Researcher: The target is acylphosphatase from Bacillales: MEKNEVAHVIVSGRVQGVGFRYHTQFLANQLHIRGWVRNNDDGSVEVMAEGEQKAMEKFIAGLKKGPSRFAKVTDVYIEYLPNQEHFKDFRVLY

The starting antibody Fv, numbered sequentially along each chain, is: VH: QVQLVQSGAEVKKPGASVKVSCKASGYEDDYLVIHWVRQAPGQGLEWMGYILFVVDLAKYNEKFRGKATMTSDTSASTAYMELSSLRSDDTAVYYCARLNVPSLSFDYWGQGTTVTVSS VL: DIVMTQSPSTLSASVGDRVTITCKASQDMGKYSAWYQQKPGKAPKLLISDTTRLQSGVPSRFSGSGSGTEFTLTISSLQPDDFATYFCQQADYSTSTFGQGTKLEIK

A model of the two together, with the target as the first chain:
Amino acid sequence: MEKNEVAHVIVSGRVQGVGFRYHTQFLANQLHIRGWVRNNDDGSVEVMAEGEQKAMEKFIAGLKKGPSRFAKVTDVYIEYLPNQEHFKDFRVLY
Amino acid sequence: QVQLVQSGAEVKKPGASVKVSCKASGYEDDYLVIHWVRQAPGQGLEWMGYILFVVDLAKYNEKFRGKATMTSDTSASTAYMELSSLRSDDTAVYYCARLNVPSLSFDYWGQGTTVTVSS
Amino acid sequence: DIVMTQSPSTLSASVGDRVTITCKASQDMGKYSAWYQQKPGKAPKLLISDTTRLQSGVPSRFSGSGSGTEFTLTISSLQPDDFATYFCQQADYSTSTFGQGTKLEIK
């Protein structure tokens, strides 16, 4: 039985104001990833993600490409967390 | 602007397969979500499924699982739908459409591809 | 999953009439509803998204309303160009469903 992973992800680049949060939410729902996404004050996008290992790999690969036609991702920082969060859905936070 | 151009009409015999293409232009990135919708003669619109380009993930209406295969070529901005084991009741116009992600509506449509299955 | 019941199936009306087409969804989808116009031999055209949002280039005589499971498309003063088939649509992140269509015919 595969263990759920929890990842804290910071996406940098031209990633705000380009629909990135909505595309991230759509992608997460397709992959059964739970958590949230928000814009940070420094211009980055912050994601908390929880899901199965294979789904998480696809989710992060999608984030690295940038999920909208106007997004330009320049860096992705990832930290895997040891504890389960038990998120129920994937939300866009404001 | 955004334009979806589909491959031309096809005439097939029962048991054959067909692959319809849908090329998107006016895009600058890989984040297309292309849905497929069929319309049998004189009938309404029937949603078939979609392909999410960014992770090459297809999702299907259960009615079409095993009948349709949806793929993409991201470098060519092109979606494909292959229909296998064609029957006469697969005769329809097949549309591709782009998903507007925030609204989950179809804001751009291809011109449609007529597939005719006859003996 | 979602069943869309659209009424009426056929509507006869005259130029200048106010017409209303109704869709009922089997589940509350929030604001993920849309309306399309289709003319013979043509692809559908998006008229309304997010239940009420008029698309660019669509005449203001078209309007959408609704909440919960019931949604309407209204044409306030029917024009000759409006005789077509209309489809409602509901979606979630996994699926999309169309109503069966309403053919709007000249009386």

Modeller: Every structure and binding outcome here is a computed prediction, and none comes from an experiment.

Researcher: What happens with heavy Y31E, L99V and V101H together?

Modeller: That variant ranks far lower than the start, which remains the parent, the best design so far. In the parent, heavy Tyr31 in CDR-H1 rests on target Gly66 and Pro67. In CDR-H3, heavy Leu99 meets target Phe26, and heavy Val101 meets target Tyr22, His23 and Phe26. The variant has no reliable placement. Smaller or more polar side chains probably spoil the hydrophobic packing, but no single mutation can be blamed.

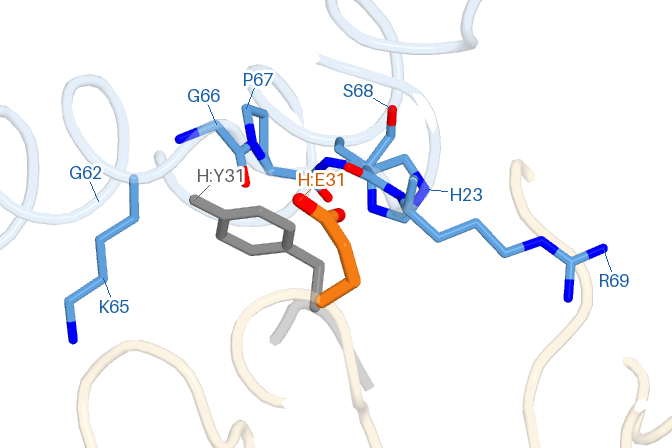
Heavy Y31E is laid onto the parent's pose near target Gly66 and Pro67, with the old side chain gray, the new one orange and target residues blue. Dashes in these pictures mark polar contacts in a single prediction; some don't hold up in repeat predictions, and the text doesn't count them.

Researcher: What about heavy V54F, in CDR-H2?

Modeller: It comes out behind in the prediction. Heavy Val54 lies against target Gly62 and Lys65 and makes a backbone hydrogen bond to that lysine. The phenylalanine's contacts are uncertain, but a rigid ring may fit poorly so close to a helix. Valine stays.

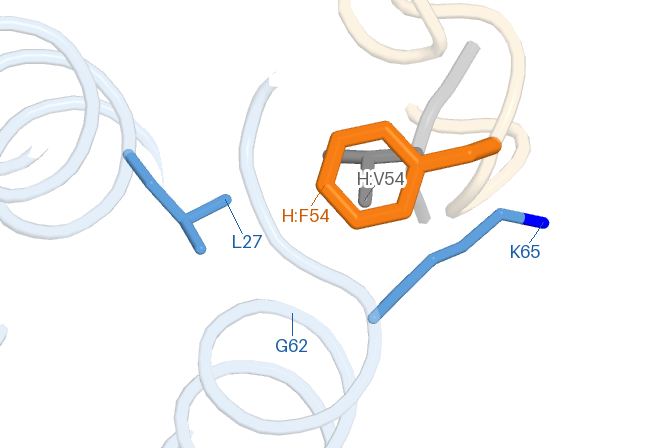
Heavy V54F is shown with target Leu27, Gly62 and Lys65.

Researcher: And heavy L104N, in CDR-H3?

Modeller: This is a poorer predicted binder, so leucine is kept. Heavy Leu104 is one of the side chains around target Phe26, and with asparagine the complex cannot be modelled with confidence. A polar amide is probably a poor substitute for hydrocarbon against that ring.

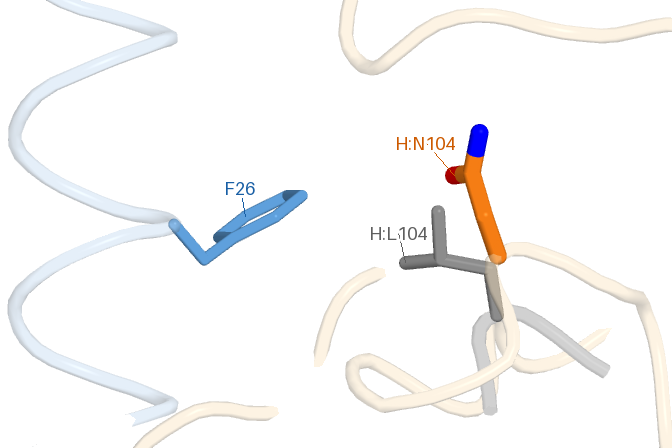
Heavy L104N is shown beside target Phe26.

Researcher: How does light Y93H, in CDR-L3, fare?

Modeller: It ranks about level with the parent and is not kept. Light Tyr93 lies against target Gln25, Phe26 and Asn29, hydrogen bonds to Gln25, and makes a backbone hydrogen bond to target Gln30. Histidine loses the Gln25 interactions and retains the rest, which suggests that the bond to Gln25 is dispensable.

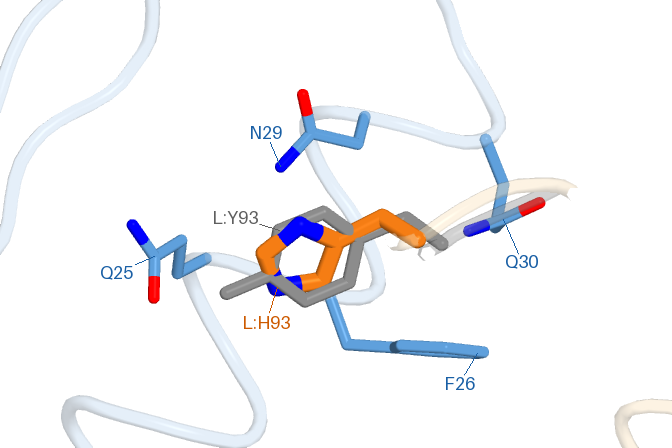
Light Y93H is shown with target Gln25, Phe26, Asn29 and Gln30.

Researcher: What comes of combining heavy D29Q, V54M and K59L?

Modeller: The prediction is essentially unchanged, and the parent stands. Heavy residue 29 loses its contact with target Ser68, and heavy Met54 meets target Pro67 instead of Gly62 and Lys65. Heavy Leu59 only grazes target Gln30, whose backbone accepts a hydrogen bond from the parent's lysine. Either these contacts matter little, or gains and losses cancel.

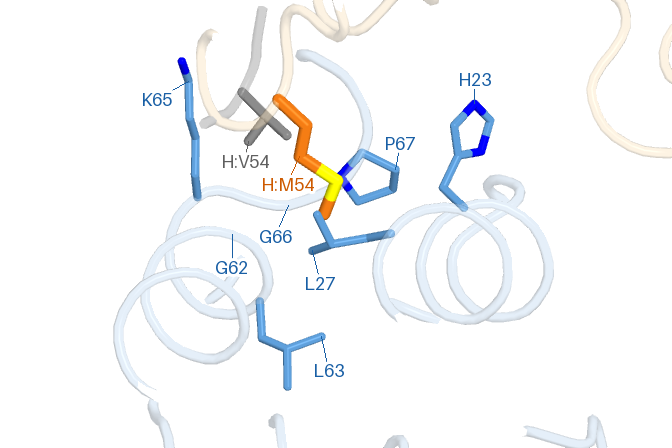
Heavy V54M is shown near target Gly62, Lys65 and Pro67.

Researcher: And heavy V54E and V101Q with light Y93M?

Modeller: That set falls far behind in the prediction and is dropped. It puts polar groups where both valines touch the target's helices, and removes the light-chain ring beside target Phe26. Burying polar groups without partners is costly and could explain the loss, but the new arrangement is uncertain and the effects cannot be separated.

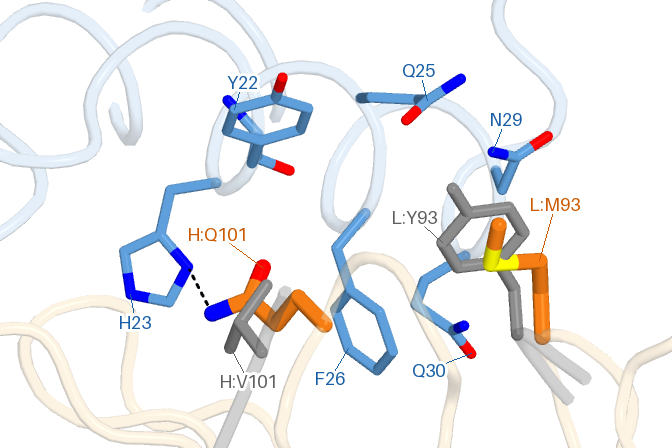
Light Y93M and heavy V101Q are shown near target Tyr22, His23, Phe26 and Asn29.

Researcher: What does light Y93F do?

Modeller: It ranks higher and becomes the parent. Removing the hydroxyl gives up the hydrogen bond to target Gln25, while the ring still covers target Gln25, Phe26 and Asn29, and the backbone bond to Gln30 persists. No new contact explains the gain. Perhaps the hydroxyl costs more to take out of water than its bond repays.

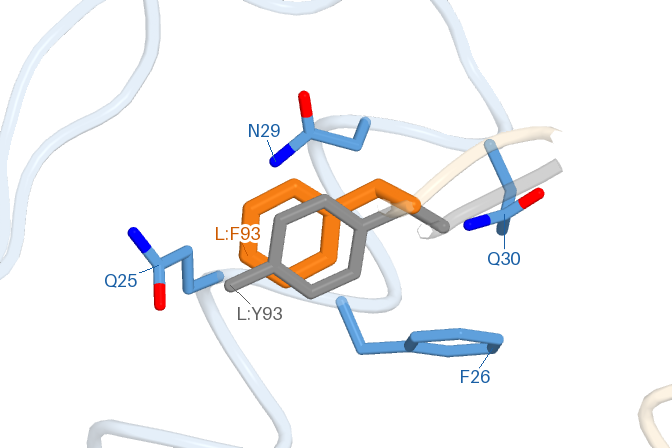
Light Y93F is shown with target Gln25, Phe26, Asn29 and Gln30.

Researcher: How about heavy Y31W?

Modeller: It is a better predicted binder and is carried forward. In the current parent, heavy Tyr31 touches target His23, Gly66 and Pro67. Tryptophan keeps those, reaches target Thr24, Leu27 and Gly62, and hydrogen bonds to the Gly66 backbone. The larger indole seems to fill the space between the helices and the loop, while its NH supplies a donor.

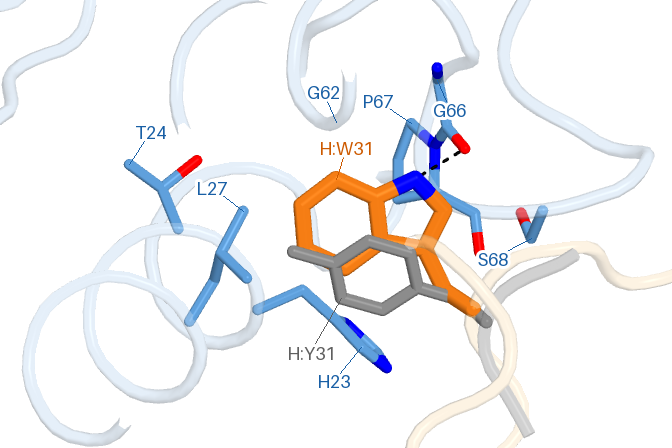
Heavy Y31W is shown among target His23, Thr24, Leu27, Gly62, Gly66 and Pro67.

Researcher: And heavy V101Y?

Modeller: The variant ranks far lower, so valine remains. Heavy Val101 nestles against target Tyr22, His23 and Phe26, whereas tyrosine leaves the binding geometry unresolved. The likely reading is that the space among those rings cannot take so large a side chain.

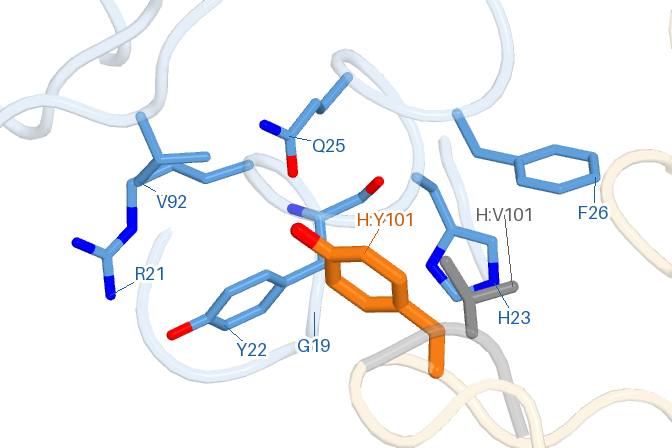
Heavy V101Y is laid onto the parent's pose near target Tyr22, His23 and Phe26.

Researcher: What about heavy V55K, in CDR-H2?

Modeller: It is a much poorer predicted binder and is set aside. Heavy Val55 makes a hydrophobic contact with target Leu27. No dependable complex emerges with lysine, which would plausibly bring a long, charged side chain into a nonpolar spot.

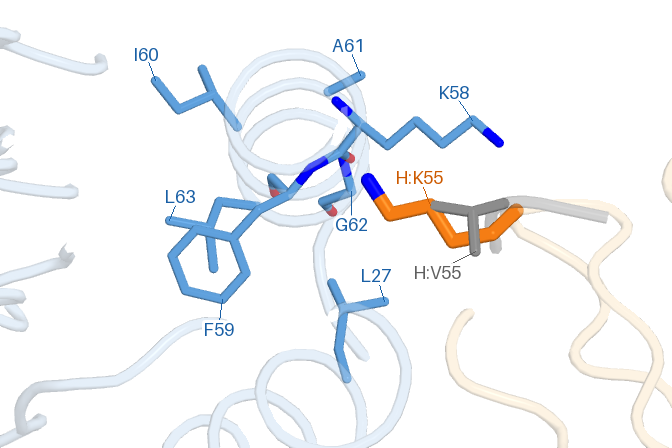
Heavy V55K is laid onto the parent's pose near target Leu27, Lys58 and Gly62.

Researcher: How does heavy D29G, in CDR-H1, compare?

Modeller: It comes out about even, and the parent is retained. Heavy Asp29 touches target Ser68, while glycine makes no lasting contact. As with the earlier glutamine variant, losing this loop contact appears to cost little.

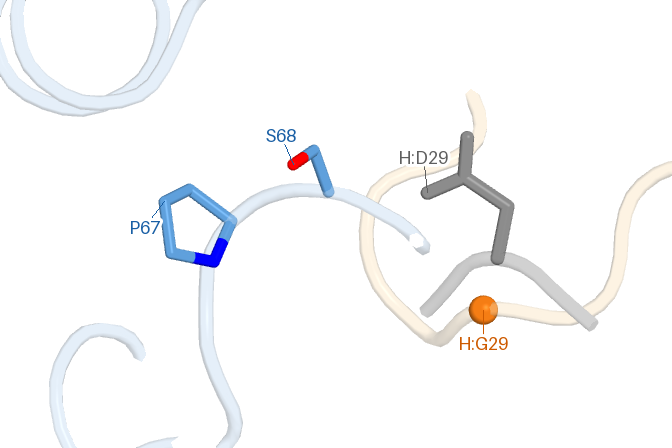
Heavy D29G is shown with target Pro67 and Ser68.

Researcher: What happens with heavy W31V, V33W and K59N?

Modeller: Together they come out far behind in the prediction, and none is kept. Valine is probably too small to reproduce the broad contacts of heavy Trp31, and its side chain cannot hydrogen bond to target Gly66. Tryptophan may crowd target Phe26 where heavy Val33 fits, and asparagine may fall short of target Gln30. Without a trustworthy placement, any of these could be responsible.

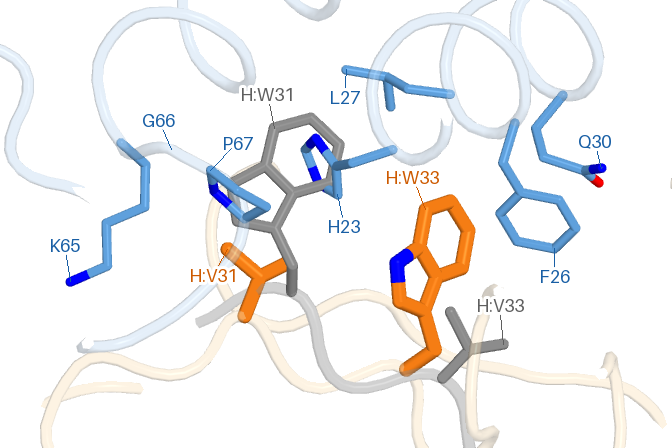
Heavy W31V and V33W are shown near target His23, Phe26, Leu27 and Gly66.

Researcher: And light S96W, in CDR-L3?

Modeller: This comes out ahead in the prediction and becomes the parent. Light Ser96 has no consistent contact with the target, but tryptophan reaches target Phe26. The gain probably comes from enclosing more of that ring in hydrophobic surface.

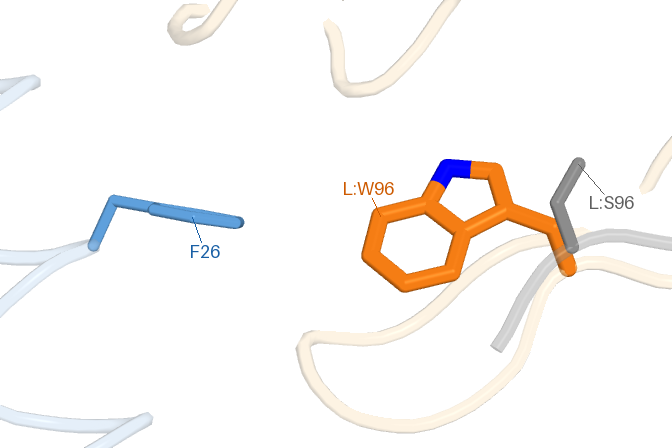
Light S96W is shown beside target Phe26.

Researcher: What do heavy D30P, Y50T and V101I do together?

Modeller: They rank higher, and all three are carried forward. Heavy Asp30 brushes target Lys65, and proline brushes Gly66 as well. Heavy Thr50, in CDR-H2, gives up the tyrosine's contacts with target Phe26 and Gln30, including a hydrogen bond to the latter. Heavy Ile101 touches the same residues as valine. Elsewhere, heavy Lys59 regains its bond to the target Gln30 backbone, absent in the parent, and heavy Trp31 loses target Thr24. These contacts do not clearly explain the gain, though proline might stiffen CDR-H1 or threonine relieve crowding.

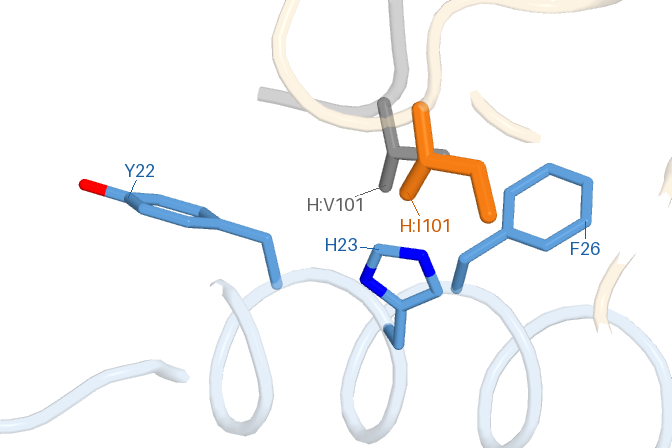
Heavy V101I is shown with target Tyr22, His23 and Phe26.

Researcher: How does light F93I fare?

Modeller: It ranks lower, so phenylalanine stays. Isoleucine keeps the contact with target Asn29 and the backbone bond to Gln30, but loses target Gln25 and Phe26. Hydrophobicity alone seems insufficient here, since the flat rings of tyrosine, histidine and phenylalanine all reach Phe26 and the branched chain does not.

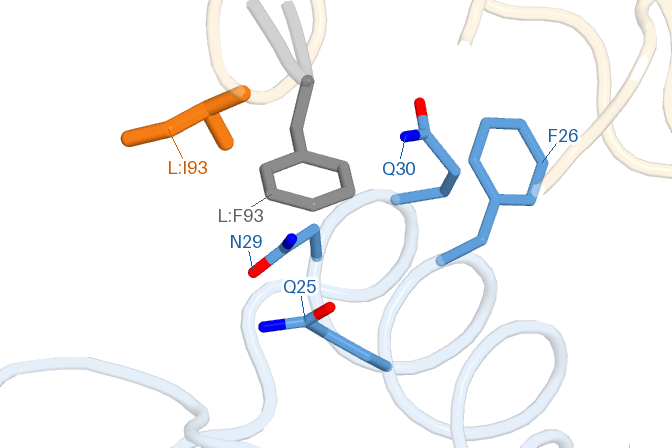
Light F93I is shown with target Gln25, Phe26, Asn29 and Gln30.

Researcher: And heavy I101V?

Modeller: The ranking hardly moves, and the parent keeps isoleucine. Both side chains sit against target Tyr22, His23 and Phe26, so the extra carbon appears to add little. This suggests that the earlier triple mutation owes its gain to heavy D30P, Y50T or both.

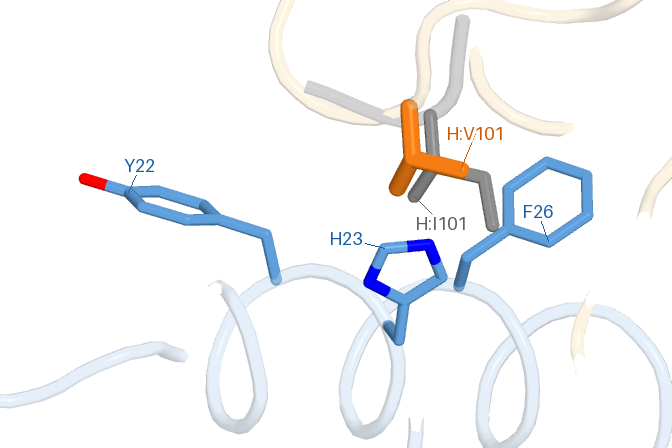
Heavy I101V is shown with target Tyr22, His23 and Phe26.

Researcher: Which design is best overall?

Modeller: The one carrying heavy D30P, Y31W, Y50T and V101I with light Y93F and S96W. It is a far better predicted binder than the start, and its interface is modelled with confidence. Its sequence is: VH: QVQLVQSGAEVKKPGASVKVSCKASGYEDPWLVIHWVRQAPGQGLEWMGTILFVVDLAKYNEKFRGKATMTSDTSASTAYMELSSLRSDDTAVYYCARLNIPSLSFDYWGQGTTVTVSS VL: DIVMTQSPSTLSASVGDRVTITCKASQDMGKYSAWYQQKPGKAPKLLISDTTRLQSGVPSRFSGSGSGTEFTLTISSLQPDDFATYFCQQADFSTWTFGQGTKLEIK

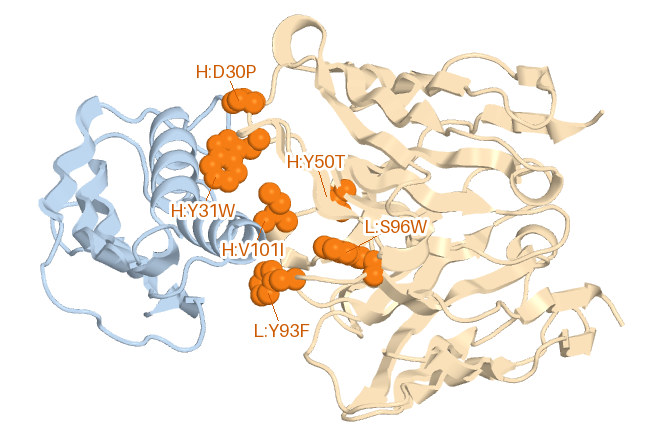
The whole final complex is shown with the target pale blue, the binder pale orange and the side chains that differ from the start as orange spheres.

Researcher: What does this target want from a binder?

Modeller: The predictions favor a hydrophobic enclosure around target Phe26, formed by heavy Val33, Leu52, Leu99, Ile101 and Leu104 with light Phe93 and Trp96. Within it, they prefer valine or isoleucine at heavy 101, phenylalanine at light 93 and tryptophan at light 96. They also favor tryptophan at heavy 31, spanning target His23 and Leu27 to the Gly66 backbone. Small nonpolar residues suit heavy 54 and 55, although methionine at 54 is tolerated in one combination.

The predictions disfavor bulky rings at heavy 54 and 101, lysine at heavy 55, a polar amide at heavy 104 and a branched chain in place of the ring at light 93. Heavy 29 appears permissive, and the hydrogen bonds from the tyrosine side chains at light 93 and heavy 50 can be given up. Overall, predicted binding seems to depend most on nonpolar side chains sized to the space available.